# Designing a minibinder against an HTH LytTR-type domain

The target is an HTH LytTR-type domain-containing protein from Gammaproteobacteria, possibly a single domain of it. Its site is a surface of strands and adjoining loops.

Target sequence: MGSMRRNIIAVKTRPGEVRFVAVASIERVEAFGNYVKIHFGNERVLHRATLSDMEEILDDRFIRIHRSHIVKREHLRKLLSELGRYQEVELADETVLPLGGNYKRQLMLEVGL

Starting binder, a helical minibinder of 78 residues: FIYFLRAFIELIEELLEEVDGEDYENERELLEYFLEFAESALEMAEEGEGSEELEEEIMELMDDFFQVAIQVYERRNQ

This is the structural model for those sequences.
């Protein structure tokens, strides 16, 4: 049992200022260029990191569903199919995100399908 | 350094005018972040709070800005 769970992440919002974001409050992380968007509550913040960096920081409360998306497991609401194949995930706030082919098997196992 | 920051801020503002639309929402959000960061850095520098660290942060931000600018240019030419 690891004791390496991180409770906060530091994000630089402006020069001379670091904001701490509680990992427990994070709902999803989305990649764009050299940055990720971290969504928590009704807020979001840009953080210079790769999604792989974020995977190392986040714990088993989170699952990567796409090369560009990590989501909190408890935020998952629906798995959507097209032509008999699951291709999208809907979150509790009705956000719809793509499900990447390389991530599909892991997600299916996690939710008992 | 202050003169450089003012010129950089003008470049960001010019690119922001070119990403006015729904197709560029991600680019616009990044550019707005870059602008706020650079404006805060300018205030710090004008108050005598400049530093090598601040200069390094701004150089990194400028590199990220130009990557976004290239991305916008490529999308507009497709």
């Amino acid at each position: 049992m690891g004791s390496m769970r991180r409770n906060i992440i530091a994000v630089k919002t402006r020069p001379g200022e670091v904001r701490f974001v509680a990992v427990a409050s994070i709902e999803r992380v989305e990649a764009f260029g050299n940055y990720v968007k971290i969504h928590f509550g009704n807020e979001r913040v840009l953080h210079r990191a790769t999604l792989s960096d974020m995977e190392e920081i986040l714990d088993d409360r989170f699952i990567r569903i796409h090369r560009s998306h990590i989501v909190k497991r408890e935020h998952l609401r629906k798995l959507l199919s097209e032509l008999g194949r699951y291709q999208e995930v809907e979150l509790a706030d009705e956000t719809v995100l793509p499900l990447g082919g390389n991530y599909k098997r892991q997600l299916m196992l996690e939710v008992g399908l | 350094f202050i003169y450089f920051l003012r010129a950089f801020i003008e470049l960001i503002e010019e690119l922001l005018e070119e990403v006015d639309g729904e197709d560029y929402e991600n680019e616009r959000e990044l550019l707005e972040y870059f602008l706020e960061f650079a404006e805060s850095a300018l205030e710090m520098a004008e108050e005598g709070e400049g530093s090598e660290e601040l200069e390094e942060e701004i150089m990194e931000l400028m590199d990220d800005f130009f990557q976004v600018a290239i991305q916008v240019y490529e999308r507009r030419n497709q």

The target's strands contribute Lys12, Thr13, Arg14, Glu30, Phe32, Tyr35, Lys37, Arg44, Leu46 and Arg48 to the site, and its loops add Pro15 and Asn34.

All complexes here are modelled, and all binding outcomes are predicted from them rather than measured. Each round makes two replacements in the best design so far, called the reference, so its outcome belongs to the pair.

## Round 1: p.Ala41Gln and p.Gln71Phe

The variant with p.Ala41Gln and p.Gln71Phe shows a predicted loss in affinity. Binder position 41, on helix 2, only grazes target Pro15 with either side chain, and position 71, on helix 3, never settles against the target. The contacts do not explain the loss.

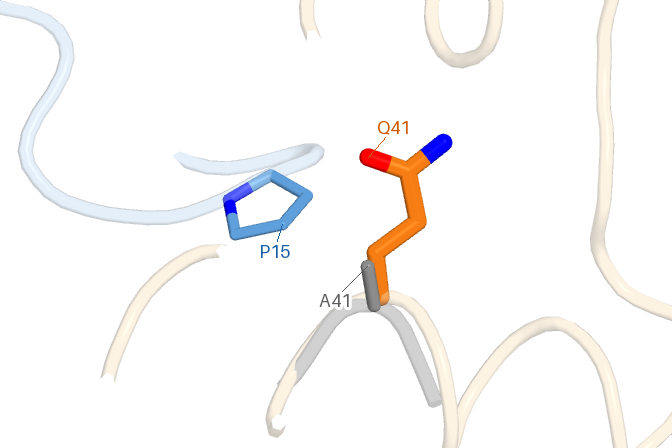
Replacement p.Ala41Gln beside target Pro15, with the old side chain gray, the new one orange and the target blue. The close-ups each come from a single predicted structure, whose polar contacts are dashed; some don't hold up in repeat predictions, and the text doesn't count them.

## Round 2: p.Arg6Lys and p.Ser40Thr

Built from the reference, the p.Arg6Lys and p.Ser40Thr variant is predicted to bind about equally well. Binder position 6, on helix 1, lies outside the interface. On helix 2, Thr40 still rests against target Pro15 but lacks serine's hydrogen bond to target Arg14, suggesting that this bond contributes little here. The starting design remains the reference.

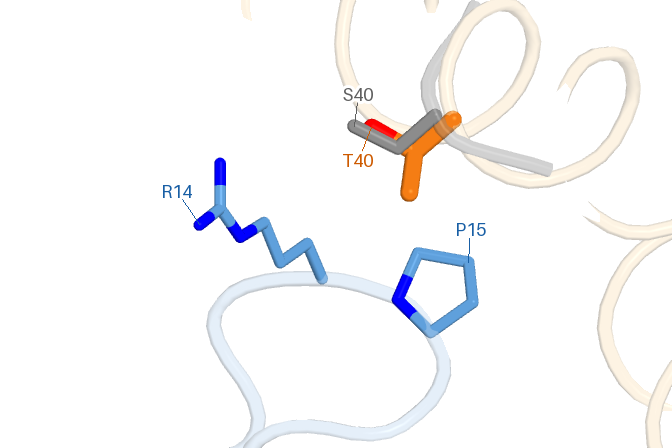
Replacement p.Ser40Thr with target Arg14 and Pro15.

## Round 3: p.Glu29Arg and p.Leu61Phe

As a result of p.Glu29Arg and p.Leu61Phe, much predicted affinity is lost. Binder Glu29, on helix 2, forms salt bridges with target Lys37 and Arg44, while Leu61, on helix 3, skims target Tyr35. The variant cannot be placed reliably on the target, so repulsion of the arginine and crowding by the phenylalanine remain conjectures.

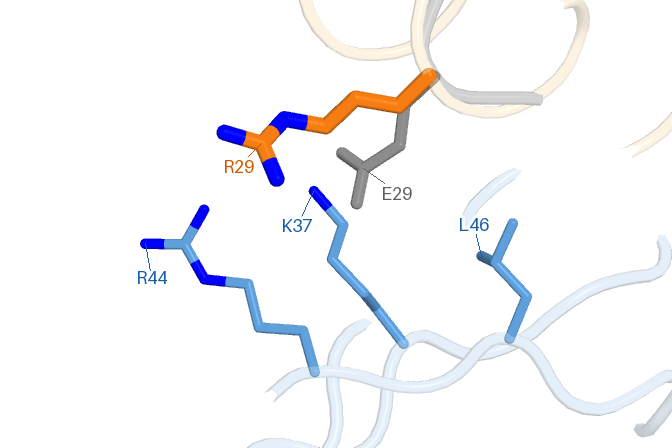
Replacement p.Glu29Arg with target Lys37, Arg44 and Leu46.

## Round 4: p.Glu60Ile and p.Val68Leu

The computed effect of p.Glu60Ile and p.Val68Leu on binding is favorable. On binder helix 3, Ile60 gives up glutamate's salt bridge to target Arg48 but still lies against that residue. Leu68 reaches target Phe32, whereas the shorter valine has no lasting contact. Added nonpolar contact plausibly outweighs the lost charge pair, and this variant becomes the reference.

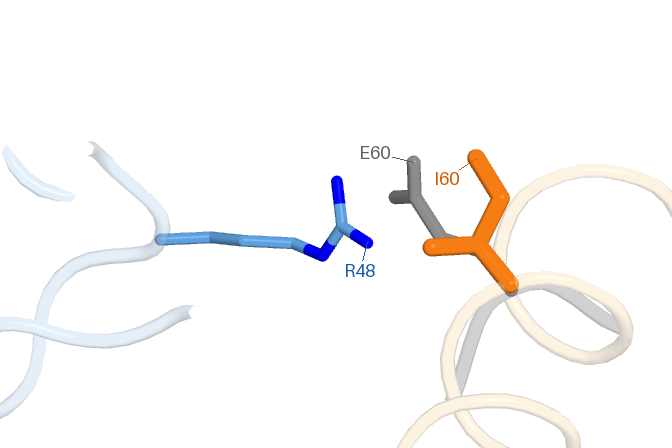
Replacement p.Glu60Ile with target Arg48.

## Round 5: p.Asn26Asp and p.Phe37His

Together, p.Asn26Asp and p.Phe37His yield a binder expected to grip less firmly than the reference. On helix 2, Asp26 turns a hydrogen bond with target Lys37 into a salt bridge, but brings negative charge near target Glu30. Binder His37 gains a backbone hydrogen bond to target Thr13 while losing phenylalanine's contact with target Lys12. Either repulsion or the more polar ring could be responsible.

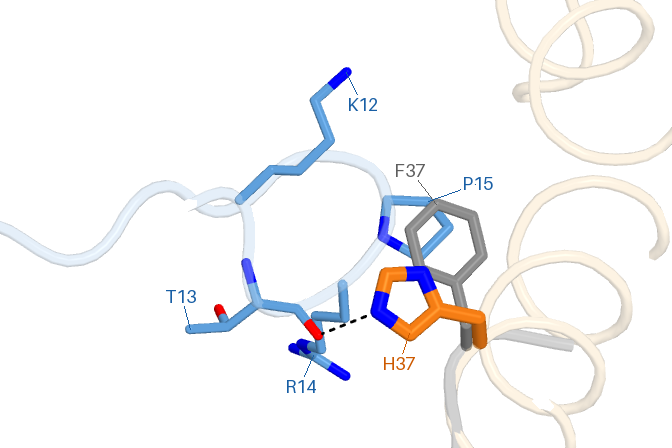
Replacement p.Phe37His with target Lys12, Thr13, Arg14 and Pro15.

## Round 6: p.Glu25Lys and p.Asp64Ser

With p.Glu25Lys and p.Asp64Ser, predicted binding weakens sharply. Reversing the charge at binder position 25, on helix 2, removes a salt bridge to target Arg44. On helix 3, Asp64 hydrogen-bonds to target Asn34 and Tyr35 and pairs with target Arg48, whereas serine scarcely reaches them. New contacts elsewhere, including a salt bridge from binder Glu53 to target Lys12, apparently cannot compensate.

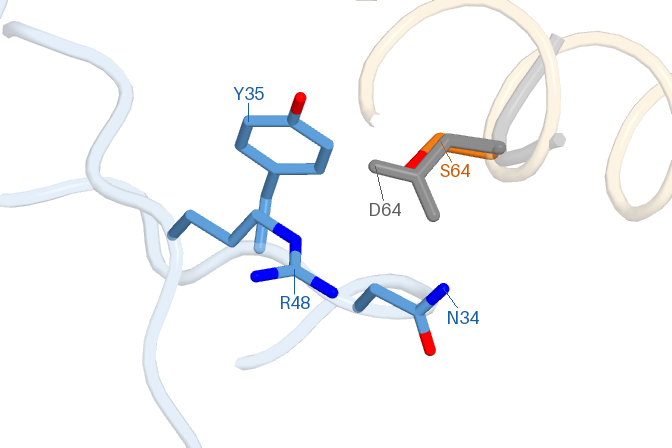
Replacement p.Asp64Ser with target Asn34, Tyr35 and Arg48.

## Round 7: p.Glu29Gln and p.Glu57Gln

The variant with p.Glu29Gln and p.Glu57Gln shows a computed loss in affinity. Binder Gln29 has only a hydrogen bond to target Lys37 in place of salt bridges to Lys37 and Arg44. On helix 3, Gln57 loses the salt bridge to target Lys12. The amides seem to surrender charge attraction while offering little in exchange.

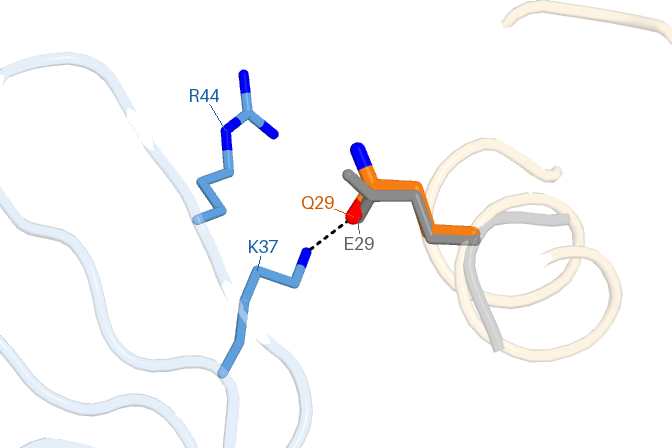
Replacement p.Glu29Gln with target Lys37 and Arg44.

## Round 8: p.Asn26Ser and p.Glu29Phe

Built from the reference, the p.Asn26Ser and p.Glu29Phe variant is predicted to be the stronger binder. Like asparagine, binder Ser26 touches target Phe32 and hydrogen-bonds to target Lys37. Binder Phe29 forgoes the salt bridges and lies against target Lys37, Arg44 and Leu46. Lysine and arginine have long hydrocarbon stems, which may explain why a ring suits this spot.

Binder Glu25 also gains a salt bridge to target Lys37, and binder Ser40 a hydrogen bond to target Arg14. This variant becomes the reference.

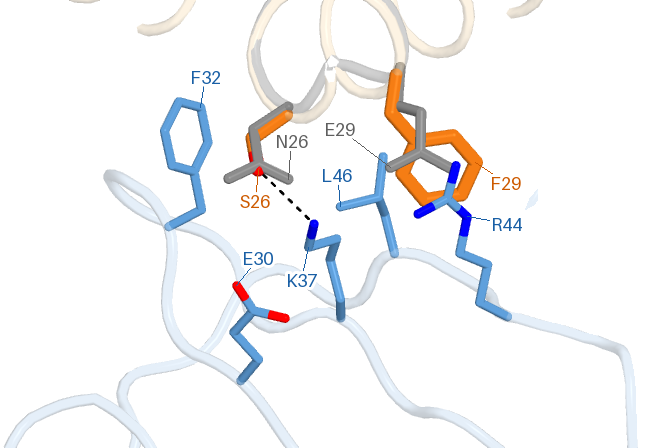
Replacements p.Glu29Phe and p.Asn26Ser with target Glu30, Phe32, Lys37, Arg44 and Leu46.

## Round 9: p.Phe37Trp and p.Ile60Gln

As a result of p.Phe37Trp and p.Ile60Gln, predicted affinity falls. Binder Trp37 stays against target Arg14 and Pro15 but leaves Lys12, and binder Ser40 loses its hydrogen bond. Gln60, like isoleucine, meets target Arg48. The larger ring may disturb its neighbors, though greater polarity at position 60 could also contribute.

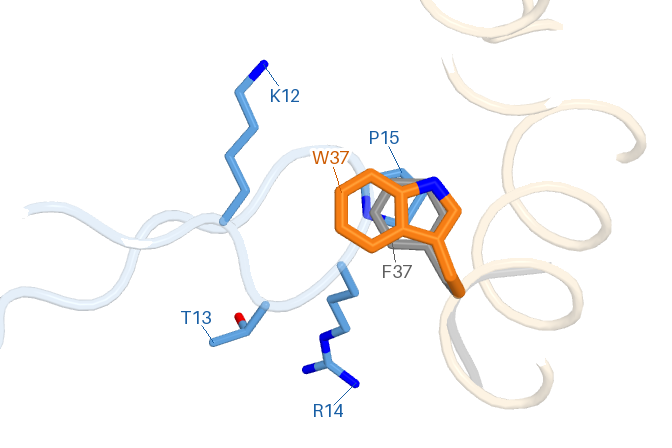
Replacement p.Phe37Trp with target Lys12, Thr13, Arg14 and Pro15.

## Round 10: p.Phe34His and p.Met44Leu

The computed effect of p.Phe34His and p.Met44Leu on binding is strongly unfavorable. On binder helix 2, Phe34 presses against target Tyr35 and Met44 against target Pro15. Histidine and leucine only brush these partners, so the cost probably comes from looser nonpolar packing at one or both positions.

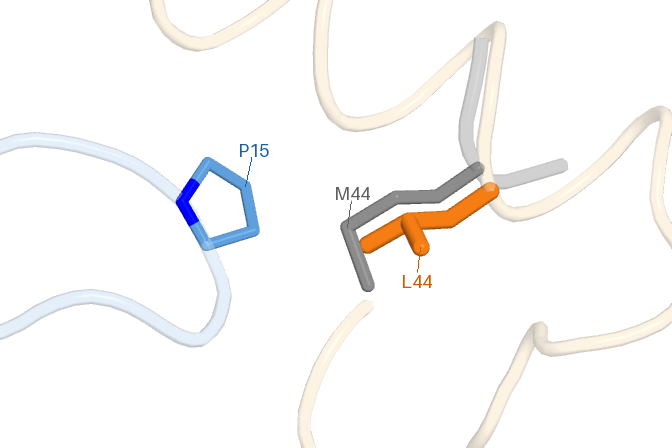
Replacement p.Met44Leu with target Pro15.

## Round 11: p.Glu53Asp and p.Glu57Pro

Together, p.Glu53Asp and p.Glu57Pro yield a binder expected to hold the target less firmly. On binder helix 3, Glu53 grazes target Lys12 and Glu57 forms a salt bridge with it. Neither new residue keeps a contact, and binder Phe37 also parts from that lysine. Proline, lacking a backbone amide hydrogen, may additionally distort the helix.

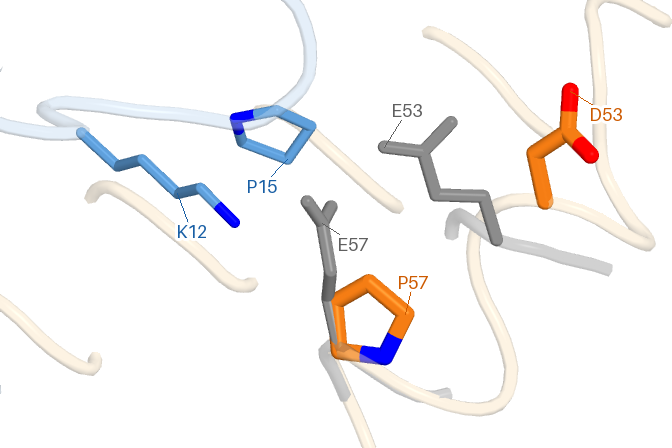
Replacements p.Glu57Pro and p.Glu53Asp with target Lys12 and Pro15.

## Round 12: p.Leu30Tyr and p.Tyr33Gly

With p.Leu30Tyr and p.Tyr33Gly, modelled binding weakens greatly. On binder helix 2, Tyr30 retains leucine's contacts with target Phe32, Tyr35 and Leu46. Gly33 merely skims Leu46, where tyrosine covers target Thr13, Tyr35 and Leu46 and hydrogen-bonds to the Lys12 backbone. Removing that ring is the likelier cause, particularly as glycine tends to destabilize helices.

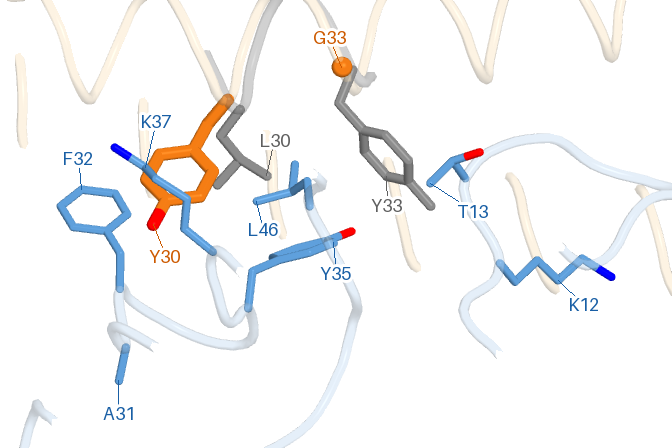
Replacements p.Leu30Tyr and p.Tyr33Gly with target residues including Lys12, Thr13, Phe32, Tyr35 and Leu46.

## Round 13: p.Ser26Ala and p.Leu54Gln

The variant with p.Ser26Ala and p.Leu54Gln shows a large predicted loss in affinity. Binder Ala26 still meets target Phe32 but has no hydroxyl for target Lys37, which also loses its salt bridge with binder Glu25. On helix 3, Gln54 hardly reaches target Pro15, where leucine sits snugly. Both the polar and nonpolar losses may matter.

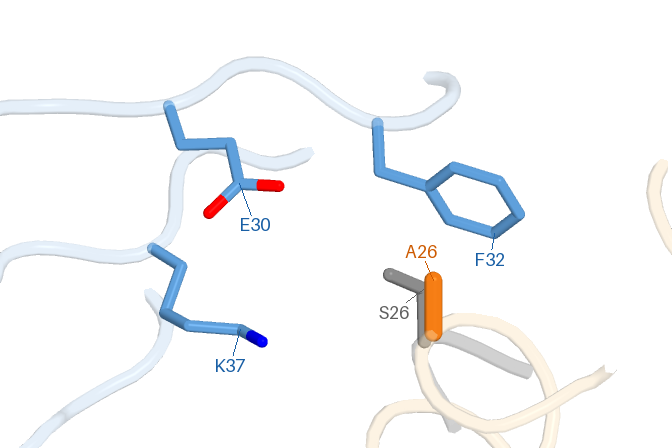
Replacement p.Ser26Ala with target Glu30, Phe32 and Lys37.

## Round 14: p.Tyr33Trp and p.Gln67Leu

Built from the reference, the p.Tyr33Trp and p.Gln67Leu variant is predicted to be the weaker binder. Binder Trp33 keeps tyrosine's packing partners, but its hydrogen bond moves from the backbone of target Lys12 to that of Thr13. Binder Phe37 shifts its contact likewise. Position 67, on helix 3, only grazes target Asn34 either way, making the bulkier ring the more plausible cause.

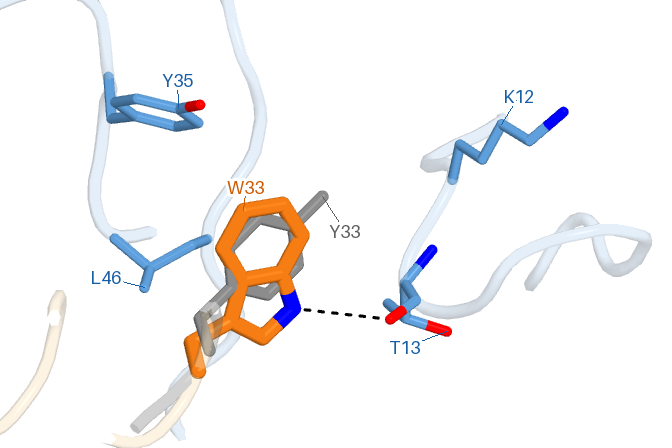
Replacement p.Tyr33Trp with target Lys12, Thr13, Tyr35 and Leu46.

## Round 15: p.Glu57Lys and p.Leu68Lys

As a result of p.Glu57Lys and p.Leu68Lys, computed affinity drops steeply. Binder Lys57 puts positive charge beside target Lys12, probably turning attraction into repulsion, and binder Tyr33 and Phe37 lose their hold on that residue. Lys68 still meets target Phe32, though its charge may suit that spot poorly.

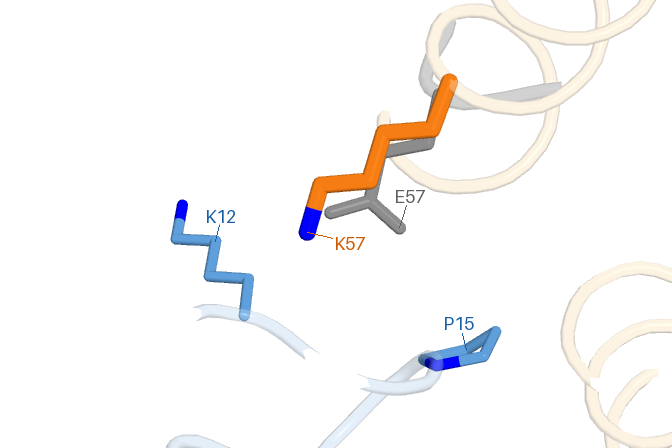
Replacement p.Glu57Lys with target Lys12 and Pro15.

## Round 16: p.Glu25Val and p.Phe34Glu

The predicted effect of p.Glu25Val and p.Phe34Glu on binding is strongly unfavorable. Binder Val25 cannot form glutamate's salt bridges to target Lys37 and Arg44, and Glu34 loses phenylalanine's contact with target Tyr35. Each appears mismatched, with a nonpolar group facing charges and a charge replacing aromatic packing.

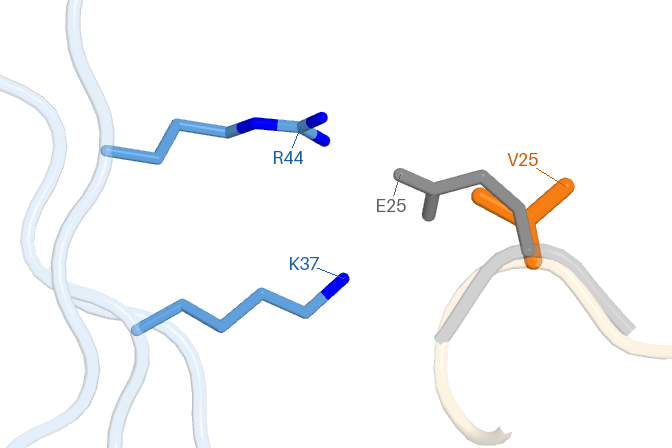
Replacement p.Glu25Val with target Lys37 and Arg44.

## Round 17: p.Gln67Leu and p.Leu68Tyr

Together, p.Gln67Leu and p.Leu68Tyr yield a binder expected to grip far less firmly. Binder position 67 loses its faint contact with target Asn34, and Tyr68 only brushes target Phe32, suggesting that the ring cannot fit where leucine does. Binder Ser40 also loses its hydrogen bond. These modest changes only partly explain so large a drop.

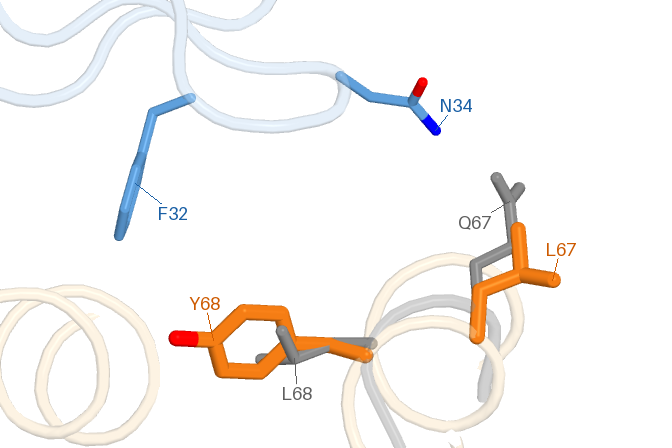
Replacements p.Leu68Tyr and p.Gln67Leu with target Phe32 and Asn34.

## Round 18: p.Phe29Tyr and p.Phe34Leu

With p.Phe29Tyr and p.Phe34Leu, predicted binding weakens greatly. Binder Tyr29 gains a hydrogen bond to the backbone of target Arg44 but no longer rests on target Lys37. Leu34 scarcely reaches target Tyr35, which suggests that hydrophobicity alone cannot substitute for the phenylalanine ring.

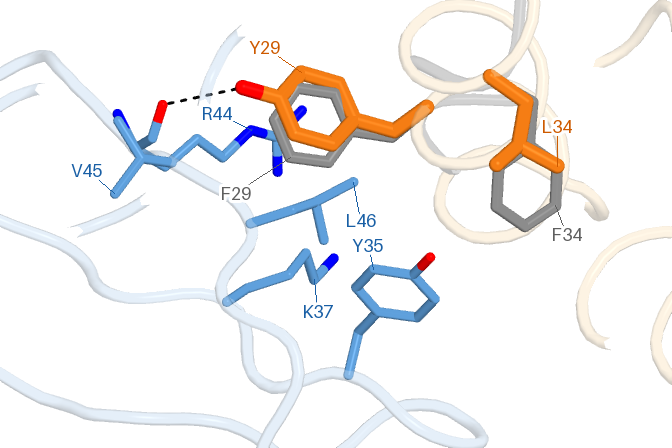
Replacements p.Phe29Tyr and p.Phe34Leu with target Tyr35, Lys37, Arg44, Val45 and Leu46.

## The design with p.Asn26Ser, p.Glu29Phe, p.Glu60Ile and p.Val68Leu

The best design is the reference from round 8, which includes the replacements from round 4. It is predicted to bind far better than the starting design, and its interface is modelled with confidence.

Final sequence: FIYFLRAFIELIEELLEEVDGEDYESERFLLEYFLEFAESALEMAEEGEGSEELEEEIMILMDDFFQLAIQVYERRNQ

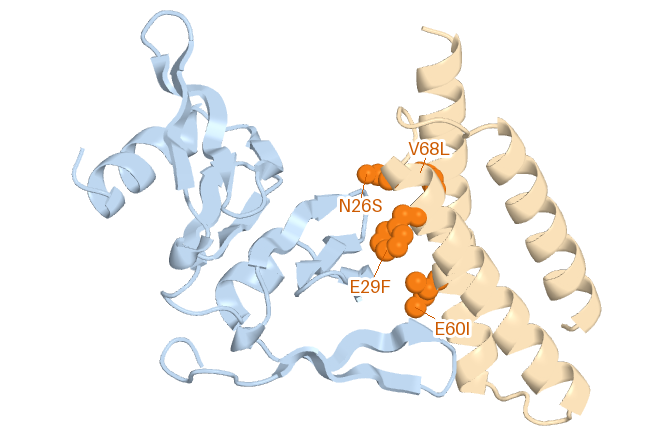
The final complex, with the target pale blue, the binder pale orange and side chains that differ from the start as orange spheres.

## What this target wants from a binder

The predictions favor a nonpolar, largely aromatic face on binder helix 2. Phe29 covers target Lys37, Arg44 and Leu46; binder Leu30, Tyr33 and Phe34 gather around target Tyr35; and binder Phe37 spans target Lys12, Arg14 and Pro15. Nonaromatic hydrophobic residues extend this face, with binder Met44 and Leu54 at target Pro15, Ile60 at target Arg48, and Leu68 at target Phe32.

Around these contacts, the predictions favor acidic binder residues: Glu25 for target Lys37 and Arg44, Glu57 for target Lys12, and Asp64 for target Asn34, Tyr35 and Arg48. A small, neutral hydrogen-bonding residue appears to suit binder position 26.

They disfavor designs that put positive charge at binder positions 25, 29 or 57, remove the ring at 33, replace Phe34, or place tryptophan at 33 or 37. Because replacements come in pairs, each single-position preference is an inference. In these models, giving up a salt bridge pays only when the design also gains nonpolar contact.